# Side-chain edits to an antibody Fv against bacterial thioredoxin

Target, bacterial thioredoxin: MAENVLEFTDANFQSEVLEASEPVLVDFWAPWCGPCKMMMPTIEEIASDYSGRVRVGKLNTDENPGIASASSISAIPTVKLYKGGQVVETFVGVTPKERFAASLDSQL

Starting Fv: VH: QVQLVQSGAEVKKPGASVKVSCKASGYTVDLDNVHWVRQAPGQGLEWMGYISLLFDYTKYNEKFKGKATMTSDTSASTAYMELSSLRSDDTAVYYCARNLEDSRALHYWGQGTTVTVSS VL: DIVMTQSPSTLSASVGDRVTITCKASQSINNKLAWYQQKPGKAPKLLISDASSLQSGVPSRFSGSGSGTEFTLTISSLQPDDFATYFCQQANDLPSTFGQGTKLEIK

Computed backbone of the complex, before any changes:
Amino acid sequence: MAENVLEFTDANFQSEVLEASEPVLVDFWAPWCGPCKMMMPTIEEIASDYSGRVRVGKLNTDENPGIASASSISAIPTVKLYKGGQVVETFVGVTPKERFAASLDSQL
Amino acid sequence: QVQLVQSGAEVKKPGASVKVSCKASGYTVDLDNVHWVRQAPGQGLEWMGYISLLFDYTKYNEKFKGKATMTSDTSASTAYMELSSLRSDDTAVYYCARNLEDSRALHYWGQGTTVTVSS
Amino acid sequence: DIVMTQSPSTLSASVGDRVTITCKASQSINNKLAWYQQKPGKAPKLLISDASSLQSGVPSRFSGSGSGTEFTLTISSLQPDDFATYFCQQANDLPSTFGQGTKLEIK
């Protein structure tokens, strides 16, 4: 796990994502998911590029079914951008870095 | 394209253990996301769990925790499942299988390994 | 655990018939439903994933439909090769669970 990519769980989601003062990018994934592996380098690059401005982390849906269900996750990978405790964008499927960057820039 | 070849049939006595192997062949490398499914005689299919080598992660169906232990040998492209403290109701065909892409559907299946537990 | 209920348990049909097998989930599984064919002594073979996505090499006479809690597998014109047991699988939640099977027999 890259040093800048946090781990989000059912236990910490409220404090680390919903109550965060900065935007939070959450990558919903699972170990069985091939396309999730393809997107790992992109998530790591975004975490590095936006360090100090955006909180970036991953939530393993096999271990955290509570938040996965509450977030209406029906396909993975899915990335959601939270700001002020609200989802402001959802990315379904493998998403290029440029789309994440554009969305994040619009929220900063 | 991908073939999963399992170890041969086993006959065991109650209380013994058995280790079933599942080797990927005809496909390079990444024996990731290996699931285990059992089928008792004349019965349906039961998902037992999966192992991901890339993420060093194992998830068990709670029903089989303590009974099954899933491991792997990346250098041999082989996944293993060990069943401990065998009982007669562990008699079944045990399949390994793999999902592809973003689906938990099981796209590739091994030929199955029959484990018979009898005294 | 999500319970998958298949019907019928056994189906007798003639070559050329249109055959429908249903699968009901005890709660919504979105479209995460797979269908398998299993012949005696063989491993299951994936026919359809995500309720309706036909796998490569599977004849076009097989089709799937449904979402939420109710799903169907249809064989539009039954062939002799189609005698088998068919299983549905929900691939939405863990543990993944299967229906009890439908044995398709020739009349």

The site comprises thioredoxin's strand residue Trp29, loop residues Pro31 to Cys33, and helical Gly34, Pro35 and Lys37, with Asp62, Glu63, Ser74 and Ile76 on other loops. Binder residues are marked VH or VL, and unmarked residues belong to the target. Numbering is sequential along each chain. All structures and outcomes are model predictions, untested by experiment.

Each variant is made from, and compared with, the best design so far, called the reference.

## The VH loops around Trp32 and Lys37

Variant 1 combines VH Leu100→Asp, VH Glu101→Ser and VH Arg104→Ile. The leucine has no steady contact, the glutamate meets Pro35 and bonds backbone to backbone with Gly34, and the arginine lies against Trp32 while pairing with Asp62. With these edits introduced, predicted affinity falls sharply. No reliable bound structure emerges, so the cause cannot be assigned.

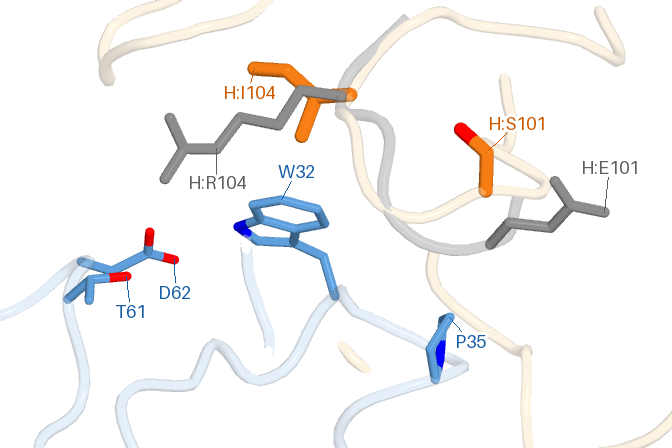
VH Glu101→Ser and VH Arg104→Ile, with old side chains in gray, new ones in orange, and target Trp32, Pro35 and Asp62 in blue. The close-ups each come from a single predicted structure, whose polar contacts are dashed; a bond that most other predictions lack is treated as absent in the text.

Variant 2 carries VH Asp32→Glu, VH Tyr50→Glu and VH Tyr57→Asp. The original aspartate pairs with Lys37, and both tyrosines touch Pro31. VH Tyr50 also meets Trp32 and hydrogen-bonds to Asp62, while VH Tyr57 bonds to Glu63. Modelled binding deteriorates greatly versus the reference. The new contacts are uncertain, but replacing two rings with carboxylates beside acidic residues plausibly exchanges packing for repulsion.

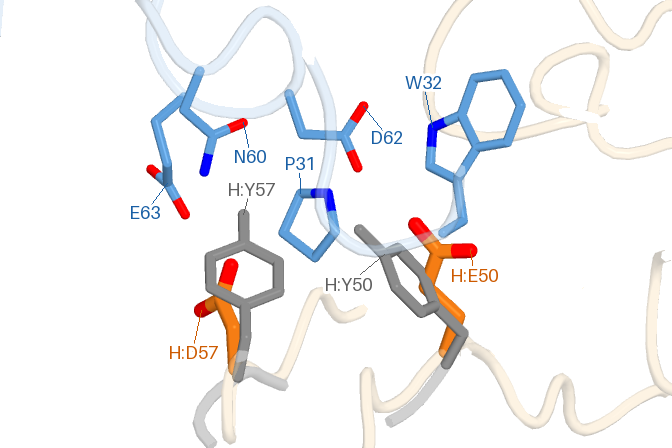
VH Tyr57→Asp and VH Tyr50→Glu, overlaid on the reference pose near Pro31, Trp32, Asp62 and Glu63.

Variant 3 makes VH Leu54→Asp and VH Arg104→Leu, replacing a leucine that rests against Lys37 and the arginine that engages Trp32 and Asp62. It is predicted to leave the Fv far better able to bind, and it becomes the reference. VH Asp54 forms a salt bridge with Lys37, and VH Leu104 keeps the Trp32 contact without the Asp62 bridge. Elsewhere, VH Asn99 loses its packing against Trp32, and VL Lys32 its hydrogen bond to Ser74. The gain may come from the new charge pair, a nonpolar neighbor for the indole ring, or both.

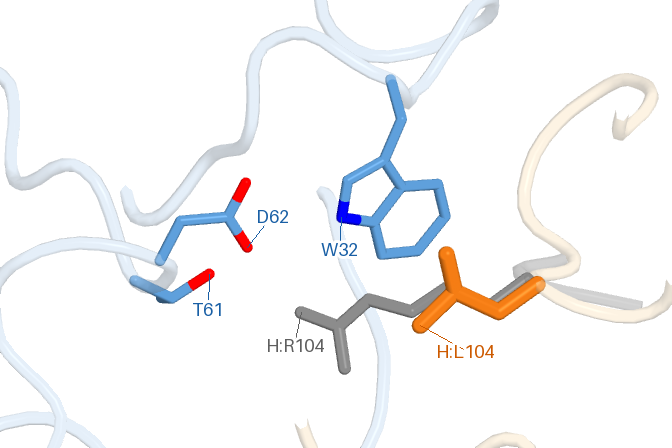
VH Arg104→Leu beside Trp32, Thr61 and Asp62.

Variant 4 introduces VH Asn33→Leu, VH Phe55→Leu and VH Tyr57→Leu. The asparagine touches Trp32 and bonds to its backbone, the phenylalanine reaches Trp29, Pro31, Lys37 and Met40, and the tyrosine meets Pro31 and Glu63. In the model, these edits render the Fv stickier toward thioredoxin, and they join the reference. All three leucines contact Pro31, with VH Leu33 also against Trp32 and VH Leu55 against Trp29. The salt bridge between VH Lys59 and Glu63, seen at the start, reappears. Nonpolar cover around the proline may outweigh the lost hydrogen bonds, though no edit is isolated.

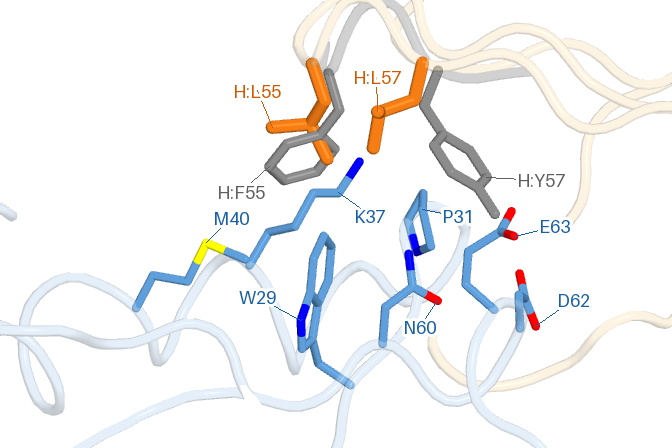
VH Phe55→Leu and VH Tyr57→Leu near Trp29, Pro31, Lys37, Met40 and Glu63.

Variant 5 combines VH Leu33→Asn, VL Asn31→Arg and VL Leu94→Ile. The VH leucine touches Pro31 and Trp32, the VL asparagine has no steady partner, and the VL leucine meets Asp62. The resulting Fv is expected to bind about as tightly as the reference, which is kept. VH Asn33 hydrogen-bonds to the Trp32 backbone and Lys37, VL Ile94 retains Asp62, and VL Arg31 stays unengaged. VH Ser52 gains contacts with Pro31 and Lys37, while VH Asp32 loses its salt bridge, so gains and losses may cancel.

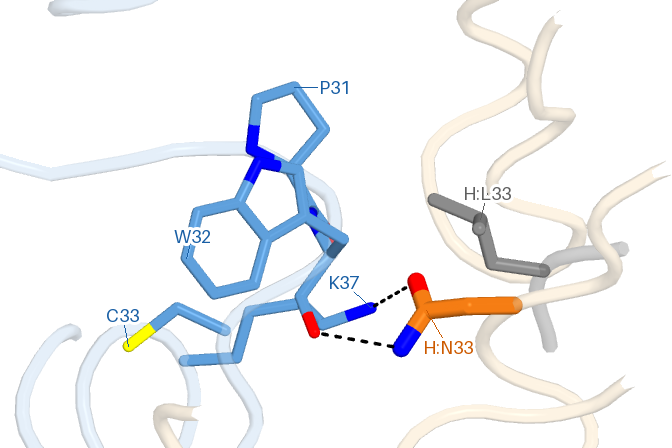
VH Leu33→Asn beside Pro31, Trp32, Cys33 and Lys37.

## The flanks at Glu63, Ser74 and Pro35

Variant 6 pairs VH Lys59→Asn with VL Lys32→Leu. The first lysine bridges to Glu63, and the second only grazes Ser74. According to the structural model, the pair greatly decreases binding. The Fv cannot be placed reliably. Loss of the Glu63 charge pair is a plausible cause, although the VL edit may contribute.

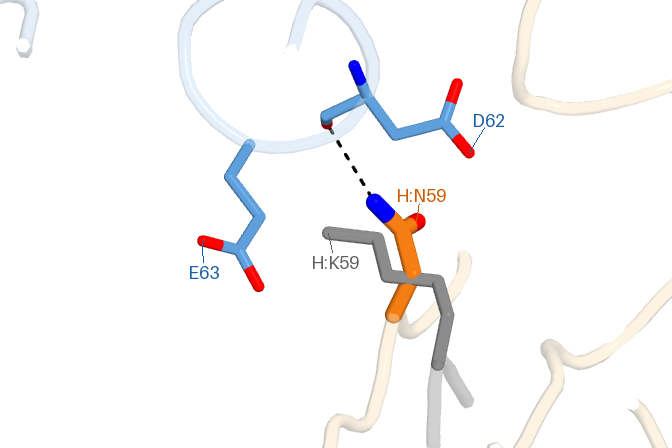
VH Lys59→Asn beside Asp62 and Glu63.

Variant 7 carries VH Leu57→Tyr, VH Glu101→Phe and VL Lys32→His. The old residues respectively touch Pro31, bond to the Gly34 backbone and brush Ser74. With these edits, computed affinity drops steeply, and the bound arrangement is unresolved. The contacts do not explain this, particularly as earlier references accommodate VH Tyr57.

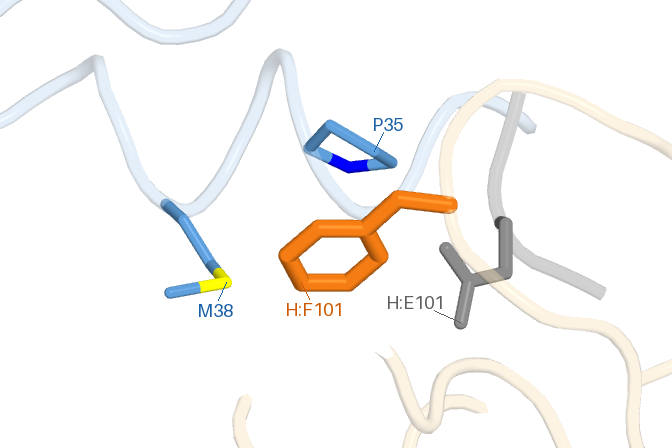
VH Glu101→Phe near Pro35 and Met38.

Variant 8 joins VH Thr28→Ser, at a position without steady contact, to VH Glu101→Phe, at the backbone link to Gly34. Predicted binding holds about steady, and the reference stays. VH Ser28 makes no lasting contact, and VH Phe101 preserves the link, presumably because a main-chain bond depends little on the side chain. The phenylalanine alone is therefore unlikely to explain variant 7.

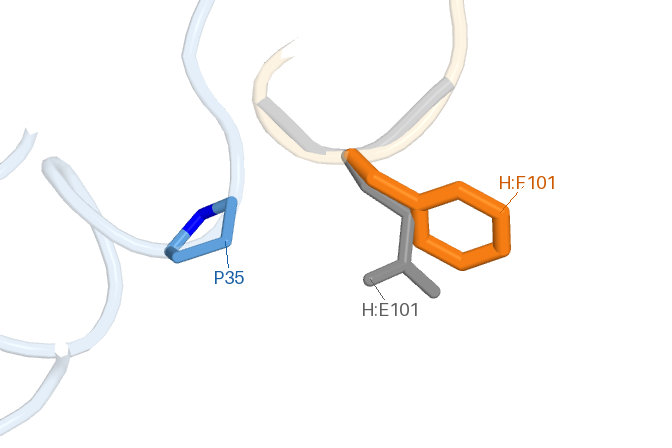
VH Glu101→Phe beside Pro35.

Variant 9 makes VH Lys59→Asn and VH Asp102→Tyr, replacing the partner of Glu63 and a residue resting on Pro35. It is expected to leave the Fv much less able to bind. No dependable complex results. The edit shared with variant 6 again suggests that the salt bridge matters, but tyrosine could also crowd Pro35.

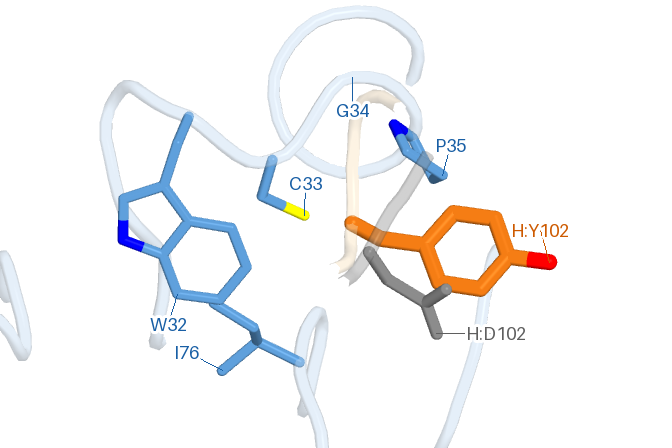
VH Asp102→Tyr, overlaid on the reference pose near Trp32, Gly34, Pro35 and Ile76.

## The Trp29 to Lys37 segment and its surroundings

Variant 10 combines VH Leu55→Tyr, VH Glu101→Phe and VL Leu94→Val. The VH leucine contacts Trp29 and Pro31, the glutamate bonds to Gly34, and the VL leucine meets Asp62. As modelled, the edits render the Fv less sticky toward thioredoxin. VH Tyr55 touches Trp29 and Lys37 but leaves Pro31, while the other two positions keep their partners. New contacts from VH Asn99 to Trp32 and VL Asn30 to Ser74 do not compensate. Tyrosine may fit less well than leucine, though the smaller valine could also matter.

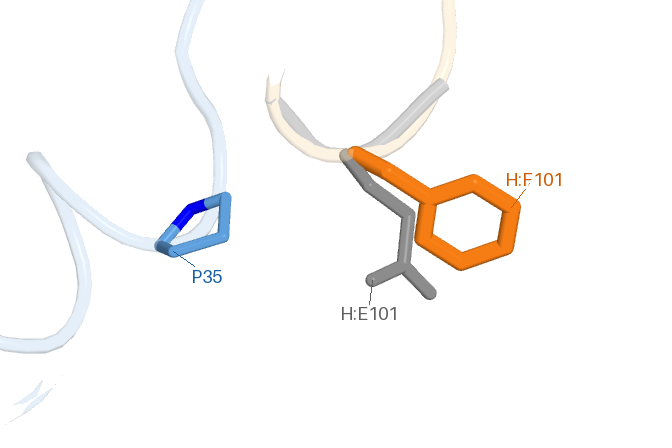
VH Glu101→Phe with target Pro35.

Variant 11 pairs VH Lys59→Leu with VH Leu104→Phe, at the Glu63 salt bridge and a Trp32 contact. The resulting Fv is predicted to be a far looser binder than the reference, and its placement is uncertain. Every variant lacking VH Lys59 thus fares badly, but always with a second edit, here a ring that may be too bulky beside Trp32.

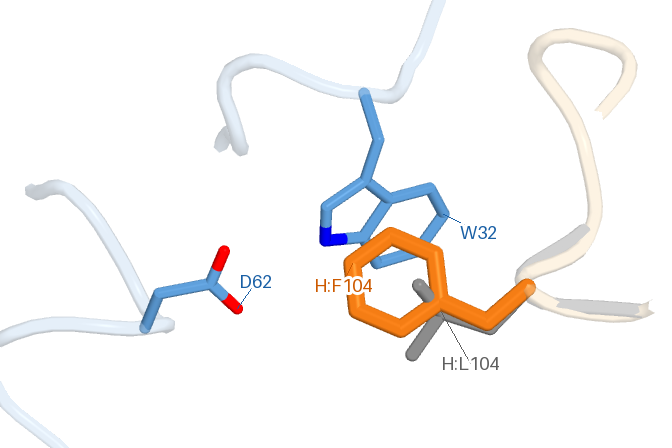
VH Leu104→Phe, overlaid on the reference pose beside Trp32 and Asp62.

Variant 12 introduces VH Asp54→Trp and VH Leu55→Arg. The aspartate pairs with Lys37, and the leucine covers Trp29 and Pro31. According to the model, these edits decrease binding severely, leaving no trustworthy contacts to inspect. Removing an acid and adding a base near Lys37 probably upsets the charge match, and the added bulk may compound this.

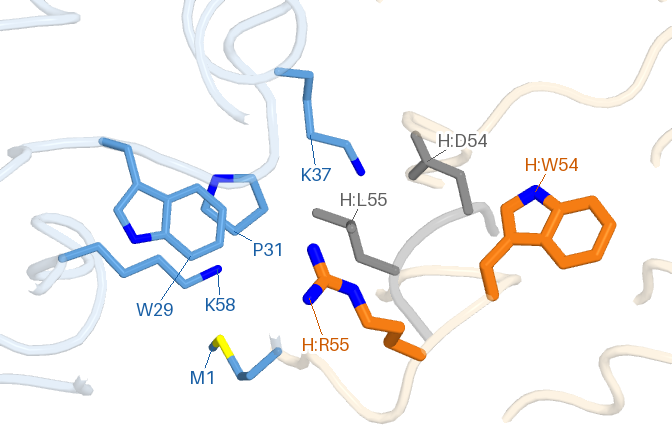
VH Leu55→Arg and VH Asp54→Trp near Trp29, Pro31, Lys37 and Lys58.

Variant 13 carries VH Asp32→Arg, VH Asp102→Ser and VH Leu104→Arg, at residues engaging Lys37, Pro35 and Trp32 respectively. With these in place, predicted affinity falls a long way, and no clear binding mode is found. Since the starting design accommodates VH Arg104, charge reversal opposite Lys37 is a likelier disruption, although all three edits may cost something.

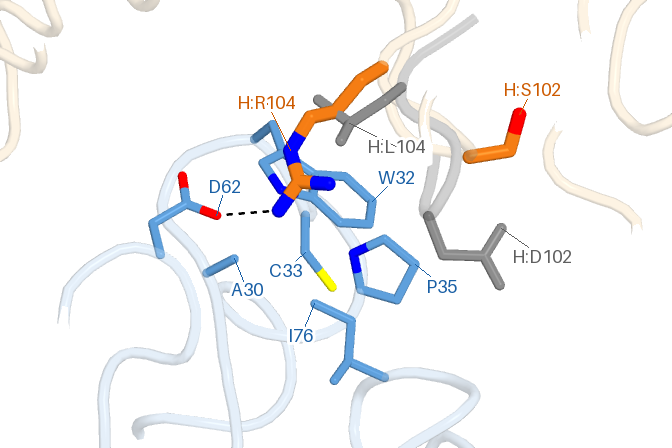
VH Asp102→Ser and VH Leu104→Arg near Trp32, Pro35, Asp62 and Ile76.

Variant 14 combines VH Leu33→Tyr, VH Glu101→Met and VH Leu104→Met. Both leucines touch Trp32, the first also meets Pro31, and the glutamate bonds to Gly34. Computed binding deteriorates drastically versus the reference. Tyrosine may overfill a space that accepts leucine or asparagine, but without a reliable structure this remains conjecture.

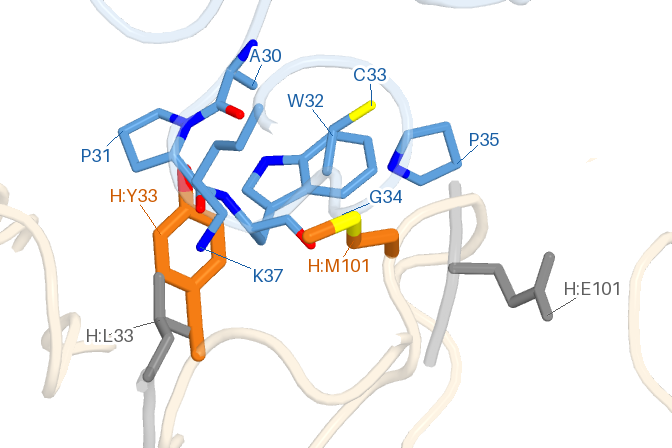
VH Glu101→Met and VH Leu33→Tyr, overlaid on the reference pose near Pro31, Trp32, Gly34 and Pro35.

Variant 15 makes VH Leu33→Ala and VH Leu55→Tyr. Both leucines contact Pro31, the first alongside Trp32 and the second alongside Trp29. The variant is predicted to leave the Fv less able to bind. VH Ala33 reaches only Trp32, VH Tyr55 retains Trp29 and Pro31, and VH Asp32 loses its bridge to Lys37. Thinner packing may be responsible, though the tyrosine, shared with variant 10, is also suspect.

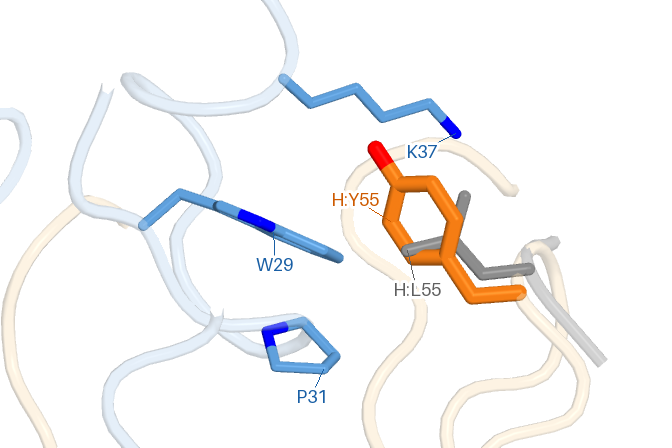
VH Leu55→Tyr beside Trp29, Pro31 and Lys37.

## The whole interface

The best design is variant 4, predicted to bind far better than the start, with a confidently modelled interface. It carries VH Asn33→Leu, VH Leu54→Asp, VH Phe55→Leu, VH Tyr57→Leu and VH Arg104→Leu, with VL unchanged.

Final Fv: VH: QVQLVQSGAEVKKPGASVKVSCKASGYTVDLDLVHWVRQAPGQGLEWMGYISLDLDLTKYNEKFKGKATMTSDTSASTAYMELSSLRSDDTAVYYCARNLEDSLALHYWGQGTTVTVSS VL: DIVMTQSPSTLSASVGDRVTITCKASQSINNKLAWYQQKPGKAPKLLISDASSLQSGVPSRFSGSGSGTEFTLTISSLQPDDFATYFCQQANDLPSTFGQGTKLEIK

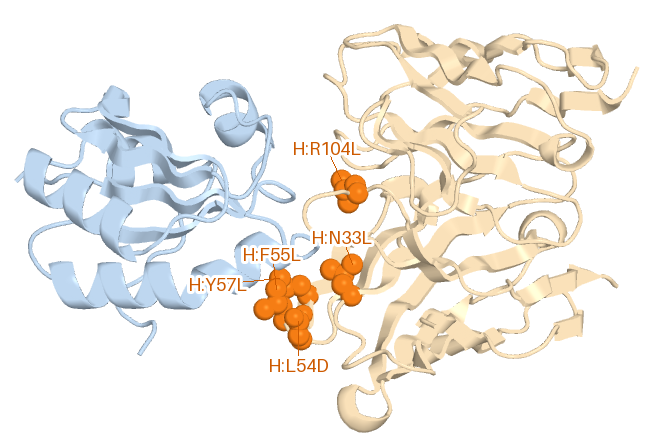
The final complex, with thioredoxin in pale blue, the Fv in pale orange, and side chains that differ from the start as orange spheres.

The predictions favor medium-sized nonpolar side chains over Trp29, Pro31 and Trp32, supplied by leucines at VH 33, 55, 57 and 104, together with VH Tyr50, which also bonds to Asp62. Around this patch they favor complementary charges: VH Asp32 and VH Asp54 for Lys37, and VH Lys59 for Glu63. VH Asn99 and the main chain of VH 101 bond to the target backbone, while VH Asp102 meets Pro35 and VL Leu94 meets Asp62.

Because the edits come in groups, single-position rules are inferences. VH 101 appears to tolerate phenylalanine, and VH 33 asparagine. The predictions argue against acids replacing the VH 50 and 57 side chains beside Asp62 and Glu63, bases near Lys37, removal of VH Lys59, and large rings in place of the leucines at VH 33, 55 and 104.